# Mutating a minibinder against a Kaiserbacteria methyltransferase-domain protein

Target sequence: MKRKVLGKTFSERVVELACSVPSGRVTTYGDLARAAGGTPMTAQGISGILGKAEKNGVKGIPWHRIVYSDGRVWLDEEHRDARLKLYKKEKIKLDEKNRVIDFDLKRF

Starting binder sequence: SSELSELEDEFAQFLRKEEGWPPRGAERFVEAFVREYRRRRRRLSGGGDYRELERIAESMRRELEELFDFDDEEIREELERILRRMFRVLA

Predicted structure:
């Protein structure tokens, strides 16, 4: 597989940018796609790209730091406790509808 | 339609098999792809003639190519066969 001599692919930029979101901050799927040079349609592919990167051995993708455009986080029953611990550790507070409190301030 | 549903499944399976995407992510992307084609078609003035529909299809193909890191000709041809059929059904 050939790579660009001086550039990265969209998929590589997505992984790199997602992993650059610091503790205590969040991004959205749309913001991440735009930062990587994509469009709203390619934002719909970000979970696929990050899932593929994990299968291929990339560690430490901060899934909990990627949220919806209104600040809502995804919490399923199976992962709820682990994710809530991460938010508490990172001082990211959630409201009763699981949206990031002070979302504009936390948004990276 | 049954034909569109089968093509959606085929596209999602392609994403899972050739790109390694998780099943739910693949399915959601295909749904979003169909919705986006329909959204762009609805914005056309008039009835959307052949040239306008071809421009939508070509633009969406280019966006998909940016999303994926293909350099295998057989994989690219498989995707093109799926897309050609989907755009024909959606038109």

The target was a methylated-DNA-[protein]-cysteine S-methyltransferase DNA binding domain-containing protein from Candidatus Kaiserbacteria, possibly just one domain of it. The binder was a helical minibinder of 91 residues. All structures and outcomes here were computed, and none came from an assay.

In the starting model, the binder lay along a glycine-rich target helix. Binder Phe33 and Leu64 met target Met41, binder Phe29 covered target Gln44 and Gly45, and binder Trp21 rested on target Gly45 and Gly48. Binder Leu67 sat against target Phe10 and Thr42. Polar contacts joined binder Glu19, Glu63 and Asp69 to target Lys52, Thr39 and Thr9, respectively.

Each mutant was made from the template, the best design at that point, and compared with it. Below, target residues are always labelled as such, and all others are the binder's.

## Mutant 1

Leucine in place of Glu19 put the mutant below the template in predicted binding. The glutamate, in helix 1, had formed a salt bridge with target Lys52. Leucine made only a backbone hydrogen bond there, and Asp69 also lost its hydrogen bond to target Thr9. This comparison could not separate the loss of charge from a poor fit of leucine or the more distant change.

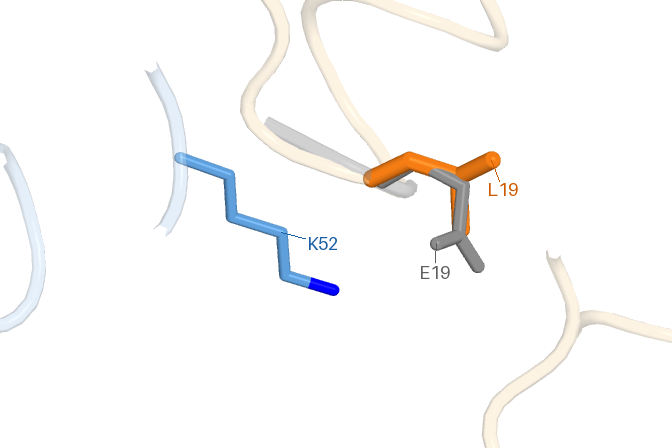
Leucine (orange) in place of Glu19 (gray), with target Lys52 (blue). Only one of the repeated predictions is pictured each time, with dashes for its possible hydrogen bonds; the text counts only contacts that most of the models share.

## Mutant 2

With tryptophan in place of Gly20 and lysine in place of Glu66, predicted affinity fell sharply. Gly20, in a loop, had only grazed target Lys52 and Lys55, as Glu66 in helix 3 had grazed target Phe10. The mutant could not be placed reliably on the target. A bulky ring in the loop or a charge reversal facing a lysine-rich protein might have been responsible, but neither was tested alone.

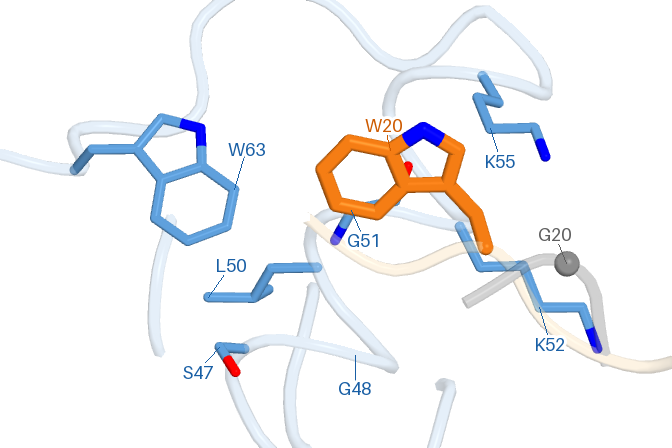
Tryptophan in place of Gly20, laid onto the template's pose, near target Gly51, Lys52 and Lys55.

## Mutant 3

In our computational screen, glutamine in place of Ala32 with histidine in place of Glu63 was predicted to weaken binding greatly. Ala32, in helix 2, had sat against target Gln44, while Glu63 had hydrogen-bonded to target Thr39 and leaned on target Met41. No dependable binding arrangement emerged. Crowding at position 32 and loss of the carboxylate at 63 were both plausible causes.

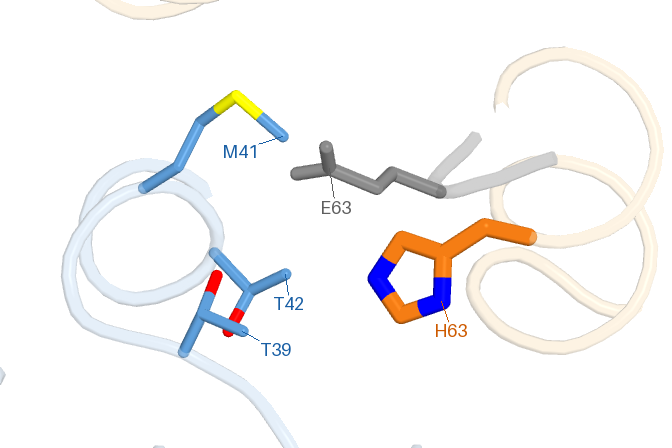
Histidine in place of Glu63, with target Thr39, Met41 and Thr42.

## Mutant 4

The mutant with glutamate in place of Asp71 was set against the template, and its computed binding was about the same. Neither acid held a lasting target contact from this loop position. Asp69 gained a salt bridge with target Lys2 and Pro22 came away from target Gly48, with no evident net effect.

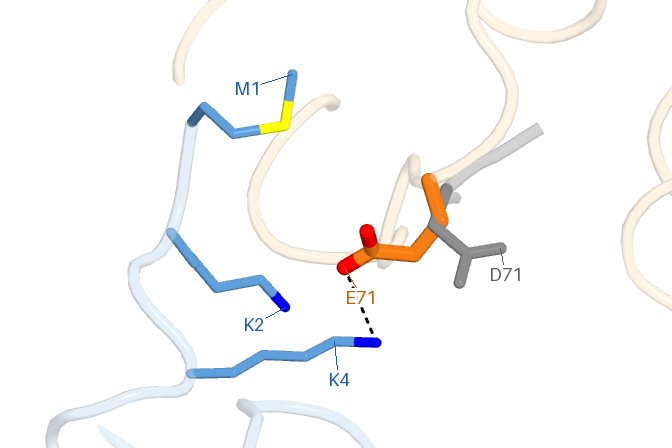
Glutamate in place of Asp71, with target Met1, Lys2 and Lys4.

## Mutant 5

Tyrosine in place of Glu19, together with glutamine in place of Trp21, lowered predicted affinity by a wide margin. The pair removed both the salt bridge to target Lys52 and the ring lying over target Gly45 and Gly48, and the binder's position became uncertain. Glycines leave a helix's backbone exposed for a flat ring to cover, so losing tryptophan was a likely cause, though tyrosine may have contributed.

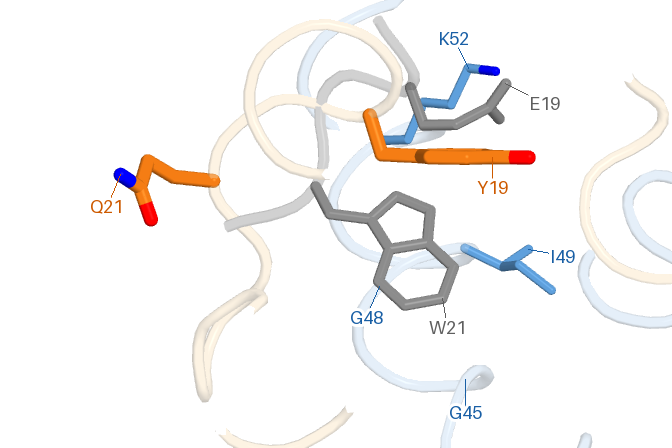
Tyrosine in place of Glu19 and glutamine in place of Trp21, laid onto the template's pose, with target Gly45, Gly48, Ile49 and Lys52.

## Mutant 6

Arginine in place of Asp71 put the mutant roughly level with the template in predicted binding. Like aspartate, arginine found no stable partner on the target, which probably explained why reversing the charge mattered so little.

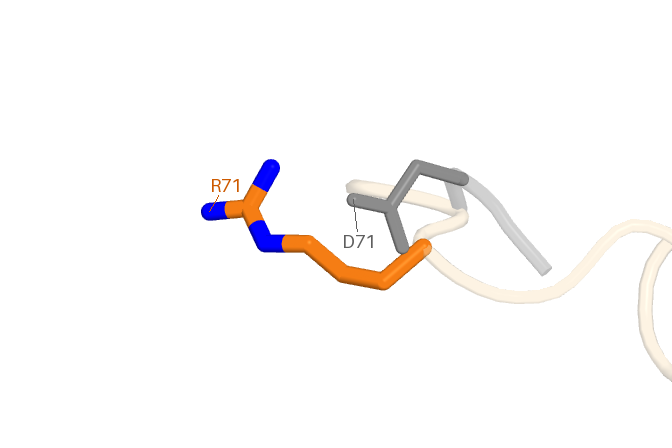
Arginine in place of Asp71, with the template laid onto the mutant's pose.

## Mutant 7

With lysine in place of Gly20, predicted affinity stayed about where it was. Both residues merely brushed target Lys52 and Lys55. The loop therefore did not seem to require glycine, and could accommodate a flexible side chain, even a positive one.

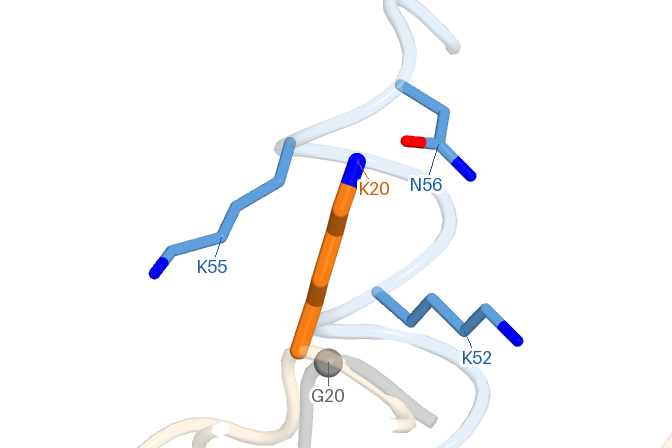
Lysine in place of Gly20, with target Lys52, Lys55 and Asn56.

## Mutant 8

Proline in place of Ser45, combined with glutamine in place of Asp69, was predicted to weaken binding. Loop position 45 had no persistent target contact before or after. Gln69 kept aspartate's hydrogen bond and packing with target Thr9, while Pro22 lost touch with target Gly48. That loss had been harmless in mutant 4, so the contacts did not explain the decline.

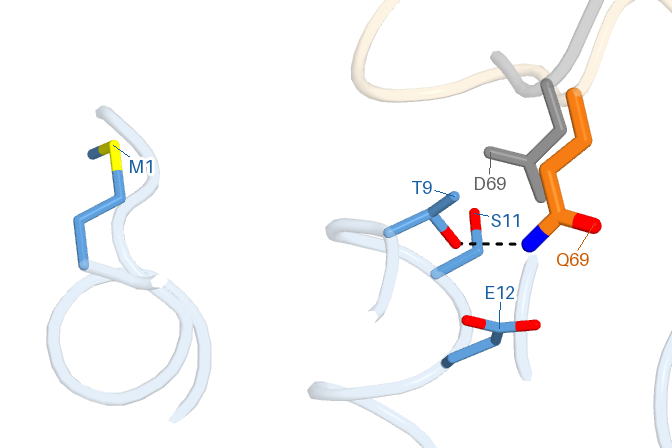
Glutamine in place of Asp69, with target Met1, Thr9, Ser11 and Glu12.

## Mutant 9

Set against the template, the mutant with histidine in place of Trp21 and lysine in place of Gly25 was far inferior in modelled binding. It had no well-defined placement. Histidine offered a smaller, more polar ring to target Gly45 and Gly48, and lysine added bulk where Gly25, in helix 2, had skimmed target Ser47. Both mutants lacking Trp21 had fared badly, although each carried a second mutation.

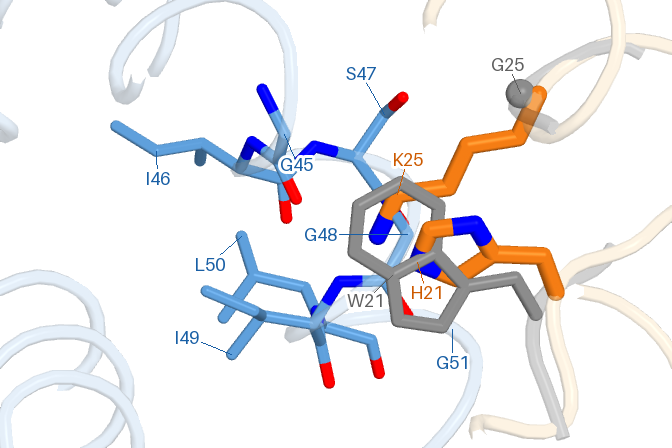
Histidine in place of Trp21 and lysine in place of Gly25, laid onto the template's pose, with target Gly45, Ser47 and Gly48.

## Mutant 10

Leucine in place of Glu66 raised the binder's predicted affinity. Glutamate had hardly reached target Phe10, whereas leucine settled against target Thr42. The gain probably came from exchanging a little-used charge, costly to shield from water, for a nonpolar side chain suited to threonine's methyl group. This mutant became the template.

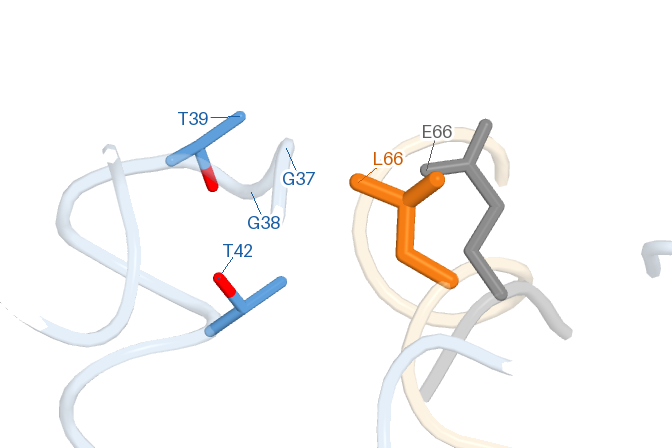
Leucine in place of Glu66, with target Gly37, Gly38, Thr39 and Thr42.

## Mutant 11

Arginine in place of Leu67 came out about level with the new template in predicted binding. From helix 3, arginine preserved the packing against target Phe10 and Thr42 and the backbone hydrogen bond to target Ser11. It also hydrogen-bonded to the backbone of target Gly37, but approached the like charge of target Arg13.

The binder shifted. Pro22, Phe29 and Phe68 gained packing contacts, while Glu63, Leu64 and Leu66 lost some. Arginine's long hydrocarbon stem apparently stood in for leucine without adding an advantage, and Leu67 stayed.

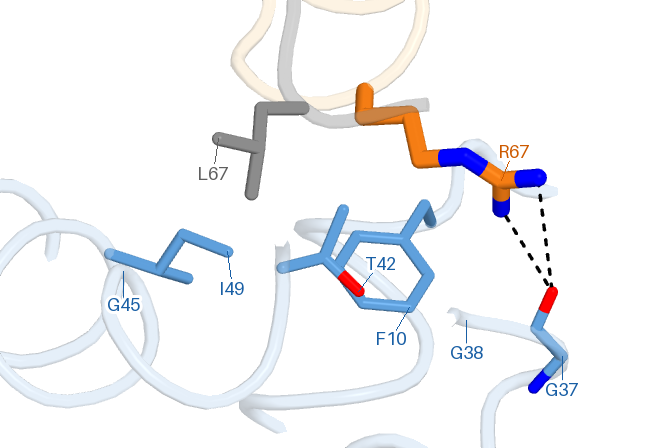
Arginine in place of Leu67, with target Phe10, Gly37 and Thr42.

## Mutant 12

With glutamine in place of Arg76, computed affinity was essentially unchanged. This helix 4 position made only glancing contact with target Met1 in either form, suggesting that its charge contributed little.

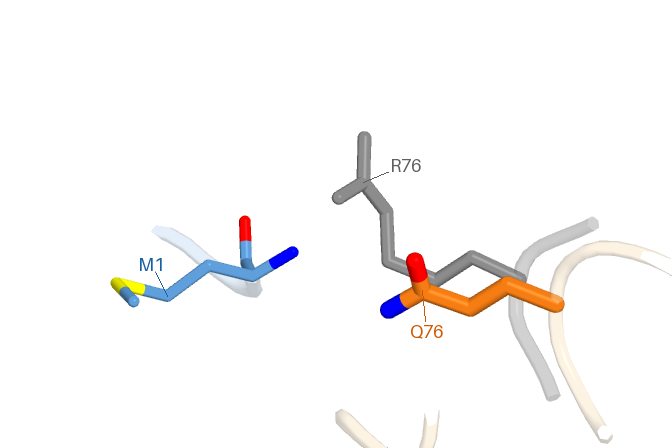
Glutamine in place of Arg76, with target Met1.

## Mutant 13

In the screen, lysine in place of Ala32 was predicted to weaken binding. Alanine had fitted against target Gln44, but lysine scarcely met it, and Glu36, one helical turn away, lost its contact with target Met41. A small side chain seemed to suit this spot better than a long polar one, consistent with mutant 3.

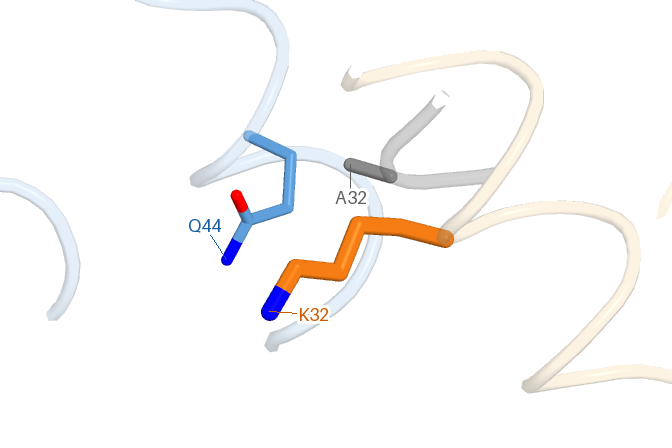
Lysine in place of Ala32, with target Gln44.

## Mutant 14

The mutant with aspartate in place of Glu63 and glutamate in place of Asp69 was compared with the template, and its predicted binding was superior. The shorter Asp63 kept the hydrogen bond to target Thr39 and the packing against target Thr39 and Met41. The longer Glu69 held on to target Thr9 but gave up a hydrogen bond to target Ser11. Phe29 gained contact with target Met41 as Leu64 lost it, and Leu67 lost its backbone bond to target Ser11.

Both charges were conserved, so the new lengths may have fitted better, but the contacts gave no clear reason. Neither mutation could be credited alone, and both entered the template.

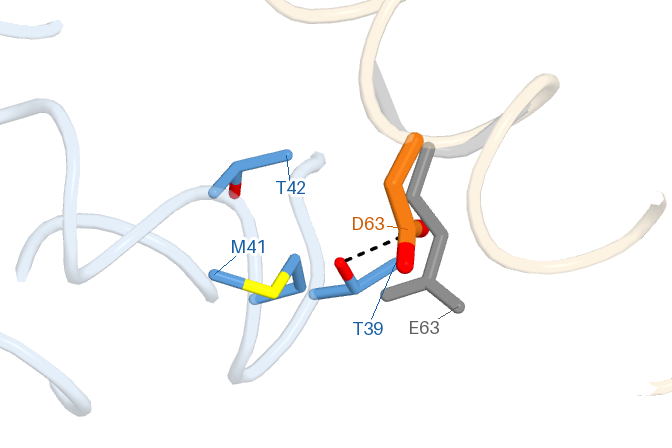
Aspartate in place of Glu63, with target Thr39, Met41 and Thr42.

## Mutant 15

Methionine in place of Phe29 lowered predicted affinity severely. From helix 2, the phenyl ring had spanned target Met41, Gln44 and Gly45. Methionine reached only target Gln44, and a new contact between Met60 and target Met41 did not compensate. Hydrophobicity alone appeared insufficient, probably because a flexible chain could not cover the flat surface at target Gly45 as the ring had.

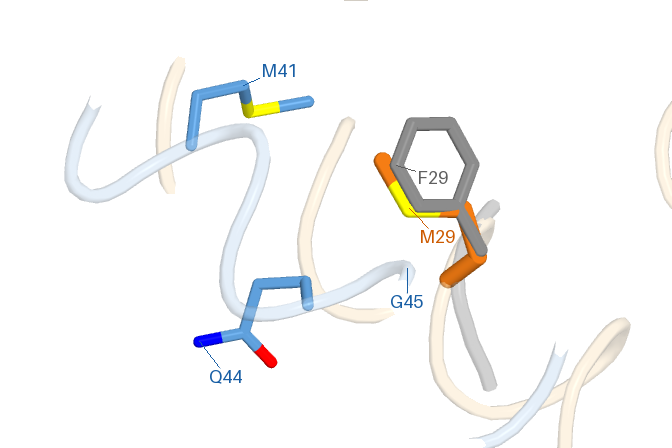
Methionine in place of Phe29, with target Met41, Gln44 and Gly45.

## Mutant 16

Isoleucine in place of Glu36 put the mutant above the template in predicted binding. Both residues touched target Met41 from helix 2, but isoleucine offered it a wholly nonpolar neighbour. Met60 and Leu64 also closed in on that methionine, while Phe29 withdrew from it. A more hydrophobic enclosure for target Met41 was the likely benefit, and Ile36 was carried forward.

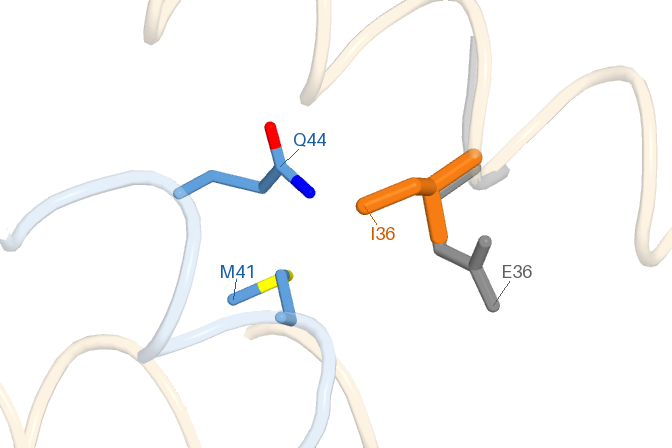
Isoleucine in place of Glu36, with target Met41 and Gln44.

## Mutant 17

With alanine in place of Glu19, expected affinity held about steady. Salt bridges to target Lys2 and Lys52 disappeared, as did the hydrogen bond from Glu69 to the backbone of target Phe10. The backbone hydrogen bond to target Lys52 survived. The salt bridges thus seemed dispensable here, suggesting that mutant 1 reflected leucine itself or its different template. Glu19 was retained.

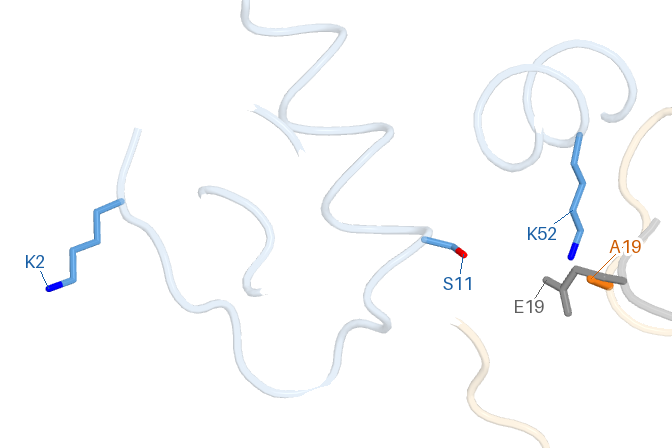
Alanine in place of Glu19, with target Lys2, Ser11 and Lys52.

## Mutant 18

Alanine in place of Leu67 was predicted to weaken binding drastically. Leucine had filled the space among target Phe10, Thr42 and Gly45, and without it the complex could not be modelled reliably. Since arginine had been tolerated, the position appeared to need more reach and bulk than a methyl group supplied.

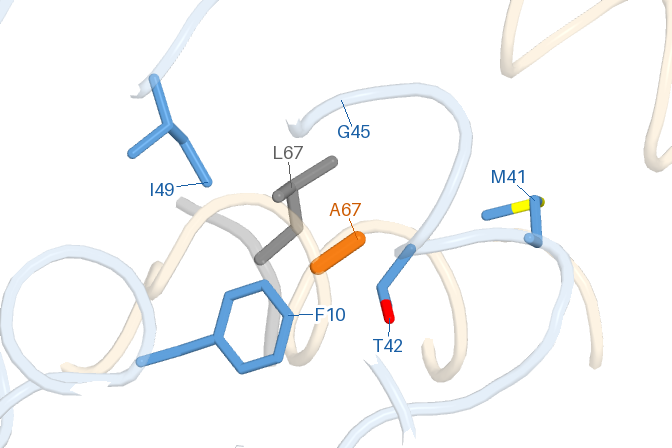
Alanine in place of Leu67, laid onto the template's pose, with target Phe10, Thr42 and Gly45.

## The resulting design

Mutant 16 was the best overall, with a confidently modelled interface and far better predicted binding than the starting design. It carried isoleucine in place of Glu36, aspartate in place of Glu63, leucine in place of Glu66 and glutamate in place of Asp69.

Final binder sequence: SSELSELEDEFAQFLRKEEGWPPRGAERFVEAFVRIYRRRRRRLSGGGDYRELERIAESMRRDLELLFEFDDEEIREELERILRRMFRVLA

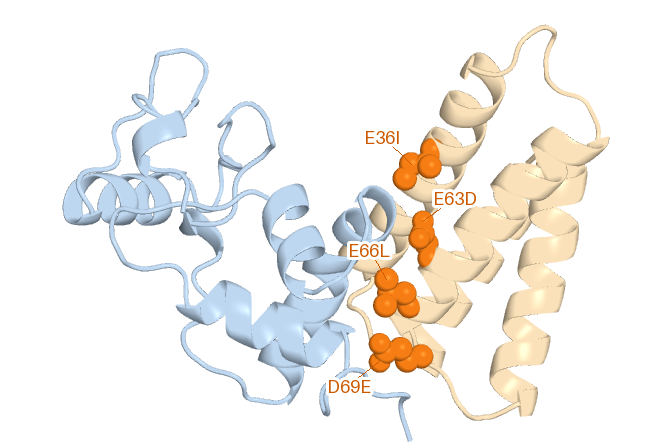
The whole final complex, with the target pale blue, the binder pale orange and the side chains that differ from the start as orange spheres.

## What this target wants from a binder

The predictions favored aromatic rings over the target's glycine-rich helix: Phe29 on target Gln44 and Gly45, and Trp21 across target Gly45, Gly48, Ile49 and Lys52. The case for Trp21 was less direct, since it was never mutated alone. They also favored a nonpolar enclosure for target Met41, built from Phe33, Ile36, Met60 and Leu64, and a long side chain at 67 against target Phe10 and Thr42. The clearest gains came from replacing glutamates with branched hydrophobic residues, at 36 beside target Met41 and at 66 beside target Gly38 and Thr42.

Among polar contacts, the models preferred Asp63 and Glu69 as a pair, hydrogen-bonded in the final design to target Thr39 and to the backbone of target Arg3 and Phe10, respectively. Positions 71 and 76 tolerated changes of charge, position 20 accepted lysine, and position 19 accepted alanine, though leucine there had fared worse in the starting design. The predictions argued against a long polar side chain at 32, against shrinking Leu67, and against giving up the broad rings at 21 and 29.